The starting design was a nanobody of 113 residues that sat against a helical face of its target, a lysozyme inhibitor LprI-like N-terminal domain-containing protein, with all three CDR loops in contact.

Target sequence: MRKLLIAGLLLLGAIAFAGKYENELTERMKVAEEKAQTGWDSGVRADMVNASLDLDKEWEKEMNKVYDLILKKLPAKEKTKFKSEQQKWLKNRESQVQKAYDKYTKEEGPRMAGELAASERLSITKERVLELAKRYDKMNVKK

Starting design: DVQLVESGGGLVQPGGSLRLSCAASESIISISITAWYRQGPGEQRELVAVILIGGRTKYADSVKGRFTISRDNAKNMVYLLMSNLRPEDTAVYYCNRLVRGPWGQGTQVTVSS

Modelled complex:
């Protein structure tokens, strides 16, 4: 009974739409995501770490693109606040990654800590890019 | 913040099995590192198992070979299959994203004869 109700709700939820920018971003990133999966599947620690780091660089390029698009659409009064928000976010990401590395170096040793930290960096960056993409799409709807 | 909700705990005899579930309120499991932790009476919360974005898993030495972490990205769920349970596995079990997010209520696992 609950599974059928959940399935019904999921079907209704499936009509929620990602905006145009977010959809285009997801399509652009498919090849990079597939390449990263190959590296993760290799079982070789260096390749797995590099897959995460390389994909993070690709997502960071996308972050910078959407950051610039948002900045251009903001009223002059709001640009300084947005620049400050992004600077604080960048510092917080580096702090979070360092905390993960330090914690897992102590608990698991530096090789595993490096893998976990690289994966955590990618997760934090990707989440931000998707957040900014959603913000940009909402700004385009308000007009 | 994304809310993670644990379920599936209970009372089980030594040698028994349980499957814990971790449900996310948003479609974030595929882009997050998710981990299971546990906290026994009077103890600090400890890491039990991790599943990385690419699907690779890692385990604490105390549970290797007995516990399996997995995920279902379509259902936005992470699981912990616990086998050959021992009294020392008695704890409140939590799931969380590795770096941050609020702790949920947890789910109690009690292994007792």
């Amino acid at each position: 009974m609950r599974k059928l109700l959940i399935a019904g709700l999921l079907l209704l939820g499936a009509i929620a739409f990602a905006g145009k920018y977010e959809n285009e971003l997801t399509e652009r990133m498919k090849v990079a995501e597939e390449k990263a999966q190959t590296g993760w599947d290799s079982g070789v620690r260096a390749d797995m770490v590099n897959a995460s780091l390389d994909l993070d660089k690709e997502w960071e390029k996308e972050m910078n693109k959407v950051y610039d698009l948002i900045l251009k659409k903001l009223p002059a009064k709001e640009k300084t606040k947005f620049k400050s928000e992004q600077q604080k976010w960048l510092k917080n990401r580096e702090s979070q990654v360092q905390k993960a590395y330090d914690k897992y170096t102590k608990e698991e040793g530096p090789r595993m800590a490096g893998e976990l930290a690289a994966s955590e960096r990618l997760s934090i960056t990707k989440e931000r890019v998707l957040e900014l993409a959603k913000r940009y799409d909402k700004m385009n709807v308000k007009k | 913040d994304v809310q993670l909700v644990e379920s599936g705990g209970g009372l089980v005899q030594p040698g028994g099995s349980l499957r814990l579930s971790c449900a996310a309120s948003e479609s974030i499991i595929s882009i997050s590192i998710t981990a299971w932790y546990r906290q026994g009476p009077g103890e600090q919360r400890e890491l039990v198992a991790v599943i990385l974005i690419g699907g690779r898993t890692k385990y604490a030495d105390s549970v290797k070979g007995r516990f399996t972490i997995s995920r279902d990205n379509a259902k936005n769920m992470v699981y912990l299959l616990m086998s050959n349970l021992r009294p020392e596995d008695t704890a409140v079990y939590y799931c969380n994203r590795l770096v941050r997010g609020p702790w949920g209520q947890g789910t109690q696992v009690t292994v007792s004869s």

Residues are numbered sequentially along each chain, not by an antibody scheme. In CDR1, I31 and I33 lay along the target helix bearing S119, E120, S123, K126 and E127. In CDR2, L52 and I53 covered target E115, L116, L122 and S123, while R56 and K58 both paired with target E115. In CDR3, R97 and R100 formed salt bridges with target E127, and L98 rested on target Y104. All structures and binding effects described here were computed, and none was measured.

The first mutation, R56S, shortened a CDR2 arginine that lay against target M48 and paired with E115. With the starting design as the baseline, it raised predicted affinity. The serine only grazed target W40 and M48, so no new contact explained the gain. Perhaps the salt bridge had not repaid the cost of holding a long, flexible side chain beside the binder's similarly charged K58. This variant became the parent, the best design so far, on which further mutations were made.

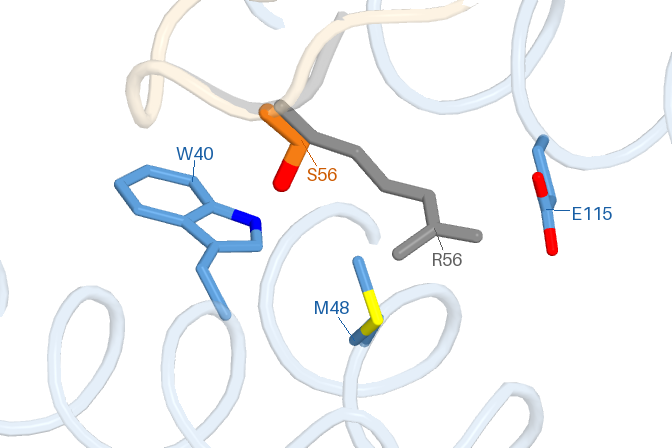
R56S beside target W40, M48 and E115, with the old side chain in gray, the new one in orange and target residues in blue. Here and below, any dashes link polar atoms that lie close in one sampled model; a bond that most other predictions lack is treated as absent in the text.

L52H replaced a CDR2 leucine that lightly touched target L116 and S119. Predicted affinity fell sharply, and the variant could not be placed on the target with confidence. A polar ring may have been a poor substitute for an aliphatic side chain here, but there were no reliable contacts to confirm it.

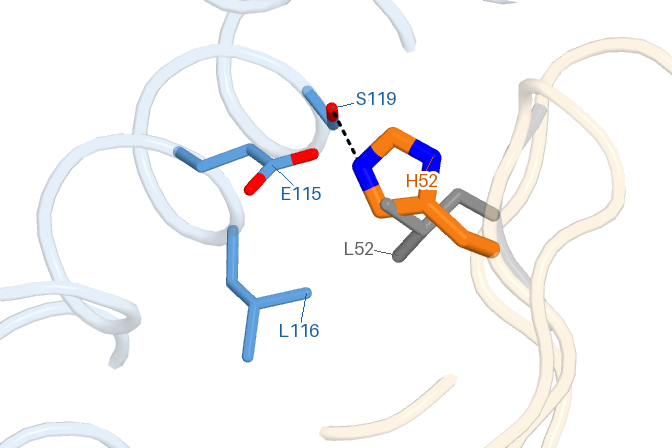
L52H with target E115, L116 and S119.

G101E put an acid in place of a CDR3 glycine that had no consistent contact with the target. Modelled engagement improved relative to the parent. The glutamate found no steady partner either, and binder R100 lost its contact with target I124, so the contacts did not explain the result. An effect on loop shape or overall charge was possible. G101E was carried forward with R56S.

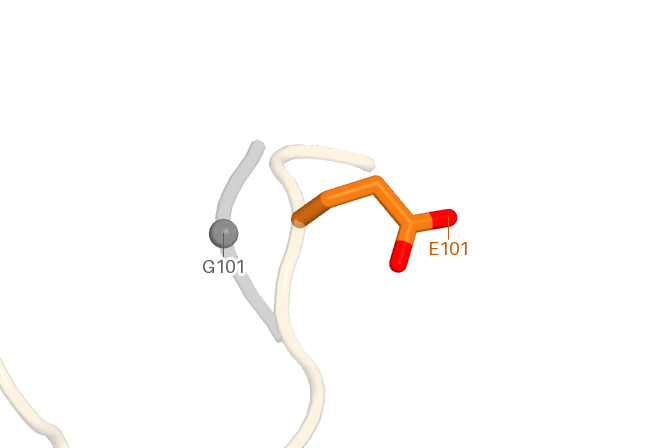
G101E, with no target residue close enough to be drawn.

The next variant combined K58R in CDR2 with R100L in CDR3. K58 lay on target M112 and paired with E115, near the like charge of R45, while binder R100 bridged target E120 and E127 and hydrogen-bonded to S123. The pair was predicted to leave the binder holding much less tightly. R58 kept the lysine's contacts, whereas L100 lay against target Q96 and K99 instead, and binder Y37, L47 and L98 all lost touch with target Y104. Removing a cation from an acidic patch was a plausible cause, although neither mutation was tested alone.

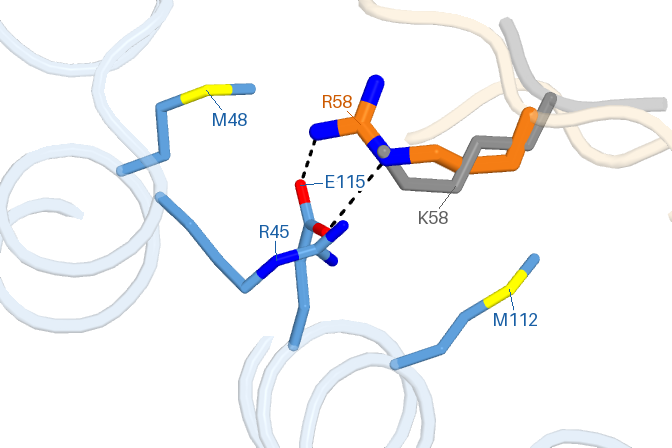
K58R with target R45, M48, M112 and E115.

S32T added a methyl group to a CDR1 serine that just brushed target S123. Against the parent, it lowered predicted affinity. The threonine made a hydrogen bond to S123, but binder R100 lost its own bond to that serine, and binder V99 left target K103. The new bond apparently did not make up for those losses.

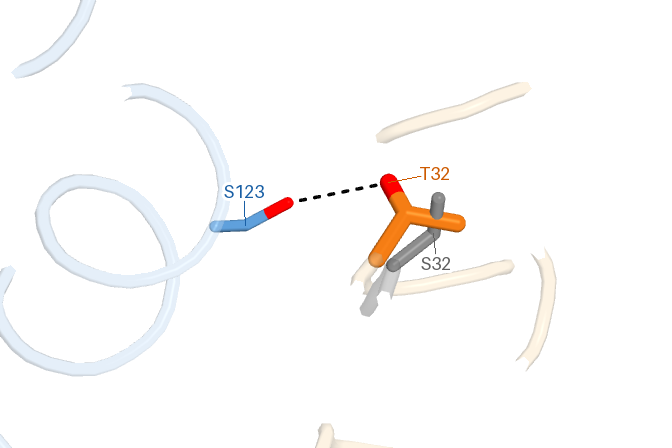
S32T with target S123.

V50H changed a CDR2 valine that sat against target L116. Computed affinity went far down. The histidine still touched L116, but the salt bridge from binder K58 to target E115 disappeared. A larger, more polar side chain probably fitted this hydrophobic spot badly and disturbed its neighbours.

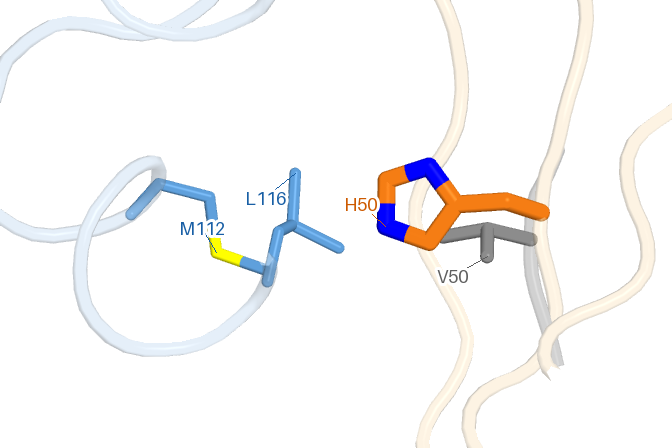
V50H with target M112 and L116.

I53F put an aromatic ring where a CDR2 isoleucine met target L122 and S123. Predicted engagement was greatly reduced. The phenylalanine kept both partners and also reached target W40 and S119, but binder V50 came away from target L116. The ring may have propped the loop off the helix, gaining local contact at the expense of the overall fit.

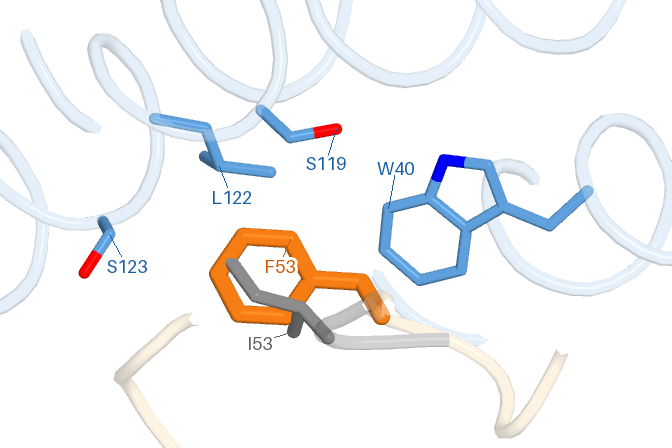
I53F with target W40, S119, L122 and S123.

I31Q altered a CDR1 isoleucine that lay across target K126, E127 and L130 and made a backbone hydrogen bond to S123. The variant was expected to bind much less tightly. Glutamine preserved the backbone bond and the K126 contact but lost E127 and L130. Lysine and glutamate have hydrocarbon stems, and together with the leucine these probably formed a surface better suited to a nonpolar partner.

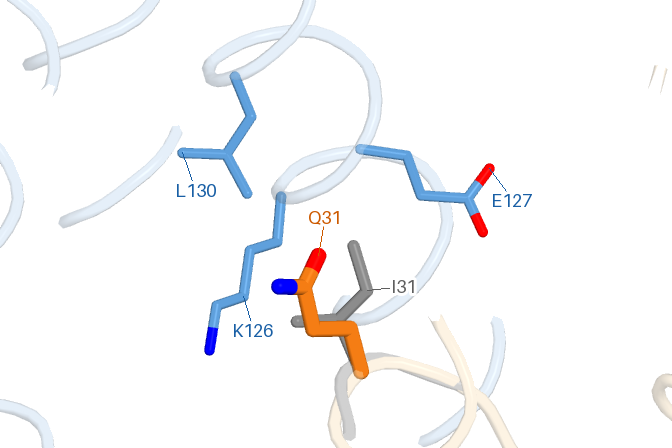
I31Q with target K126, E127 and L130.

K58T shortened the lysine that touched target M112 and paired with E115. With the parent as the baseline, it lowered predicted affinity by a large margin. Threonine still reached M112, but the salt bridge was gone, as was the contact between binder V50 and target L116. The short side chain seemingly offered nothing to replace them.

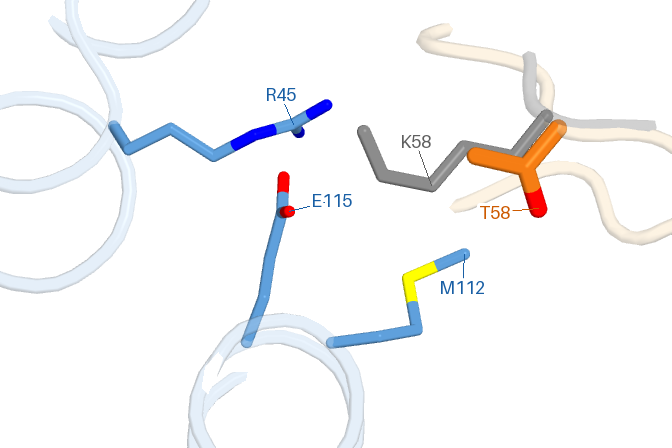
K58T with target R45, M112 and E115.

S27Y enlarged a CDR1 serine that had no regular contact with the target. The affinity prediction dropped steeply. The tyrosine only skimmed target E127. In CDR3, L98 gained target L116, but V99 lost target K103 and R100 lost its hydrogen bond to target S123. These shifts suggested an indirect disturbance, though they did not explain so large a loss.

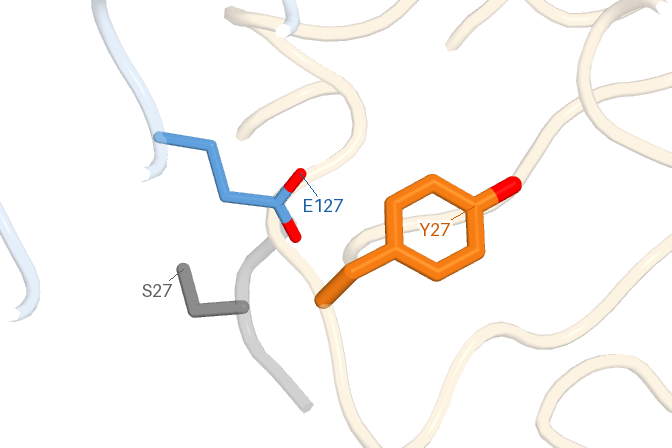
S27Y near target E127, with the old binder laid onto the new pose.

V50M exchanged the valine on target L116 for a longer hydrophobic residue. Modelled engagement was much weaker than the parent's. Methionine touched both L116 and Y104 of the target, while the binder's framework residue L47 lost Y104 and its L52 shifted from target E115 to L116. Since histidine had also fared badly here, size seemed a likelier limit than polarity alone.

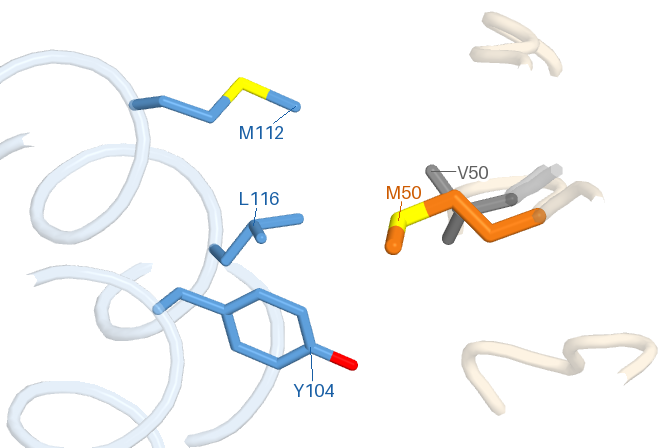
V50M with target Y104, M112 and L116.

Another variant paired K58Y with V99D. The lysine had contacted target M112 and E115 close to R45, and the CDR3 valine had rested on target A100, K103 and Y104. Together, the mutations were predicted to tighten binding. Y58 stayed on M112, shedding both the salt bridge and the like-charge approach to R45. D99 formed a salt bridge with K103 and a hydrogen bond to Y104. Binder L52 and I53 also gained contacts with target S119, although binder R100 lost its bond to target S123.

The aspartate's polar contacts may have driven the gain, and tyrosine may have covered the methionine better than threonine had, but the two contributions could not be separated. The salt bridge to target E115 was evidently dispensable in this setting. Both mutations were carried into the new parent.

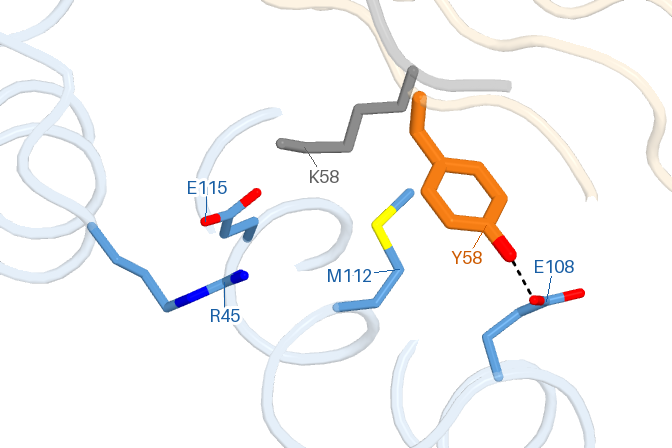
K58Y with target R45, E108, M112 and E115.

R100K swapped one cation for another at the CDR3 position that bridged target E120 and E127. It kept predicted affinity at about the parent's level. Lysine paired with E120 alone, which suggested that a positive charge near that glutamate was enough, in keeping with the poor showing of the variant containing R100L. The parent retained its arginine.

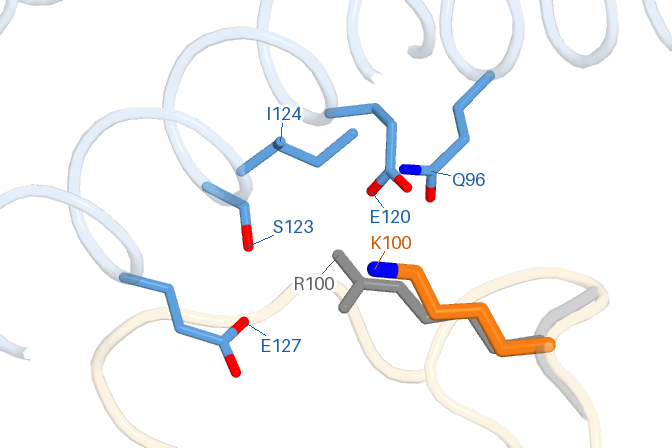
R100K with target Q96, E120, S123, I124 and E127.

I31S and I53T together replaced two isoleucines with small hydroxyl residues. I31 lay on target K126 and E127, and I53 on target L122 and S123, with backbone hydrogen bonds to target S123 and S119 respectively. Computed affinity went down sharply. S31 kept only K126, T53 made just glancing contacts, and both backbone bonds vanished, although binder S32 gained a hydrogen bond to target E127. Lost nonpolar packing was the likely cause, with each mutation's share unknown.

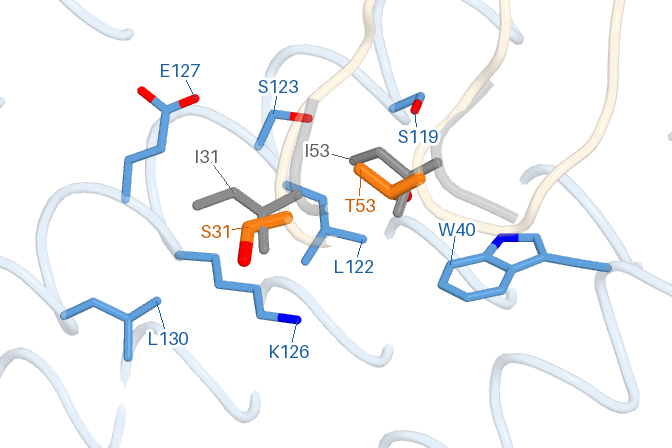
I53T and I31S with target W40, S119, L122, S123, K126, E127 and L130.

L52Y introduced a tyrosine where the CDR2 leucine now sat against target E115 and S119. Predicted engagement was severely reduced relative to the parent. As with histidine, no reliable bound arrangement emerged, which hinted that this position had little room for a rigid ring.

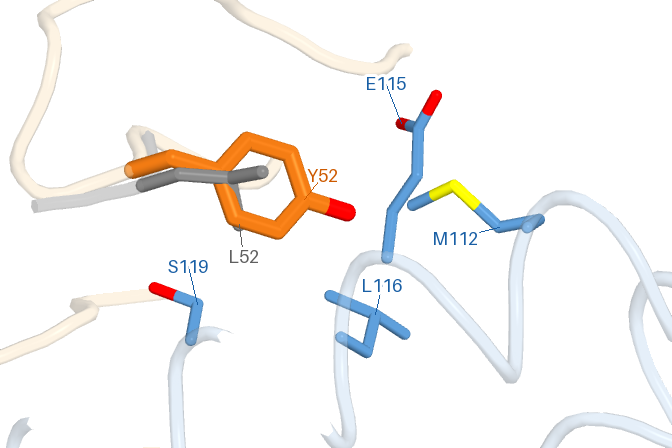
L52Y with target M112, E115, L116 and S119, the variant laid onto the earlier design's pose.

The best design overall carried R56S, K58Y, V99D and G101E. It was predicted to bind far better than the starting design, and its interface was modelled with confidence.

Final design: DVQLVESGGGLVQPGGSLRLSCAASESIISISITAWYRQGPGEQRELVAVILIGGSTYYADSVKGRFTISRDNAKNMVYLLMSNLRPEDTAVYYCNRLDREPWGQGTQVTVSS

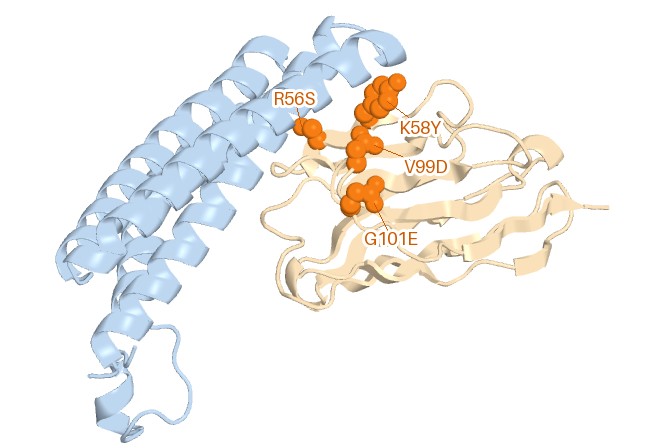
The whole final complex, with the target in pale blue, the binder in pale orange and the side chains that differ from the start as orange spheres.

Against this target, the predictions favored a core of closely fitted aliphatic side chains. Binder I31 lay on target K126 and E127, I33 on target L116, S119 and E120, and binder V50, L52 and I53 along the target helix from E115 to S123. Backbone hydrogen bonds from binder I31, I53 and G54 reached target S123, S119 and Q37, while binder Y37, L47 and L98 gathered around target Y104.

Around that core, the predictions favored complementary charges in CDR3, with R97 facing target E127 and either arginine or lysine at 100 facing target E120. They also favored aspartate at binder position 99, facing target K103, in combination with tyrosine at 58 on target M112, along with a small serine at binder position 56 and glutamate at 101. The binder changes to avoid were extra bulk at 27, 32, 50, 52 and 53, polar replacements for the core aliphatic residues, a short threonine at 58 and, probably, loss of the positive charge at 100.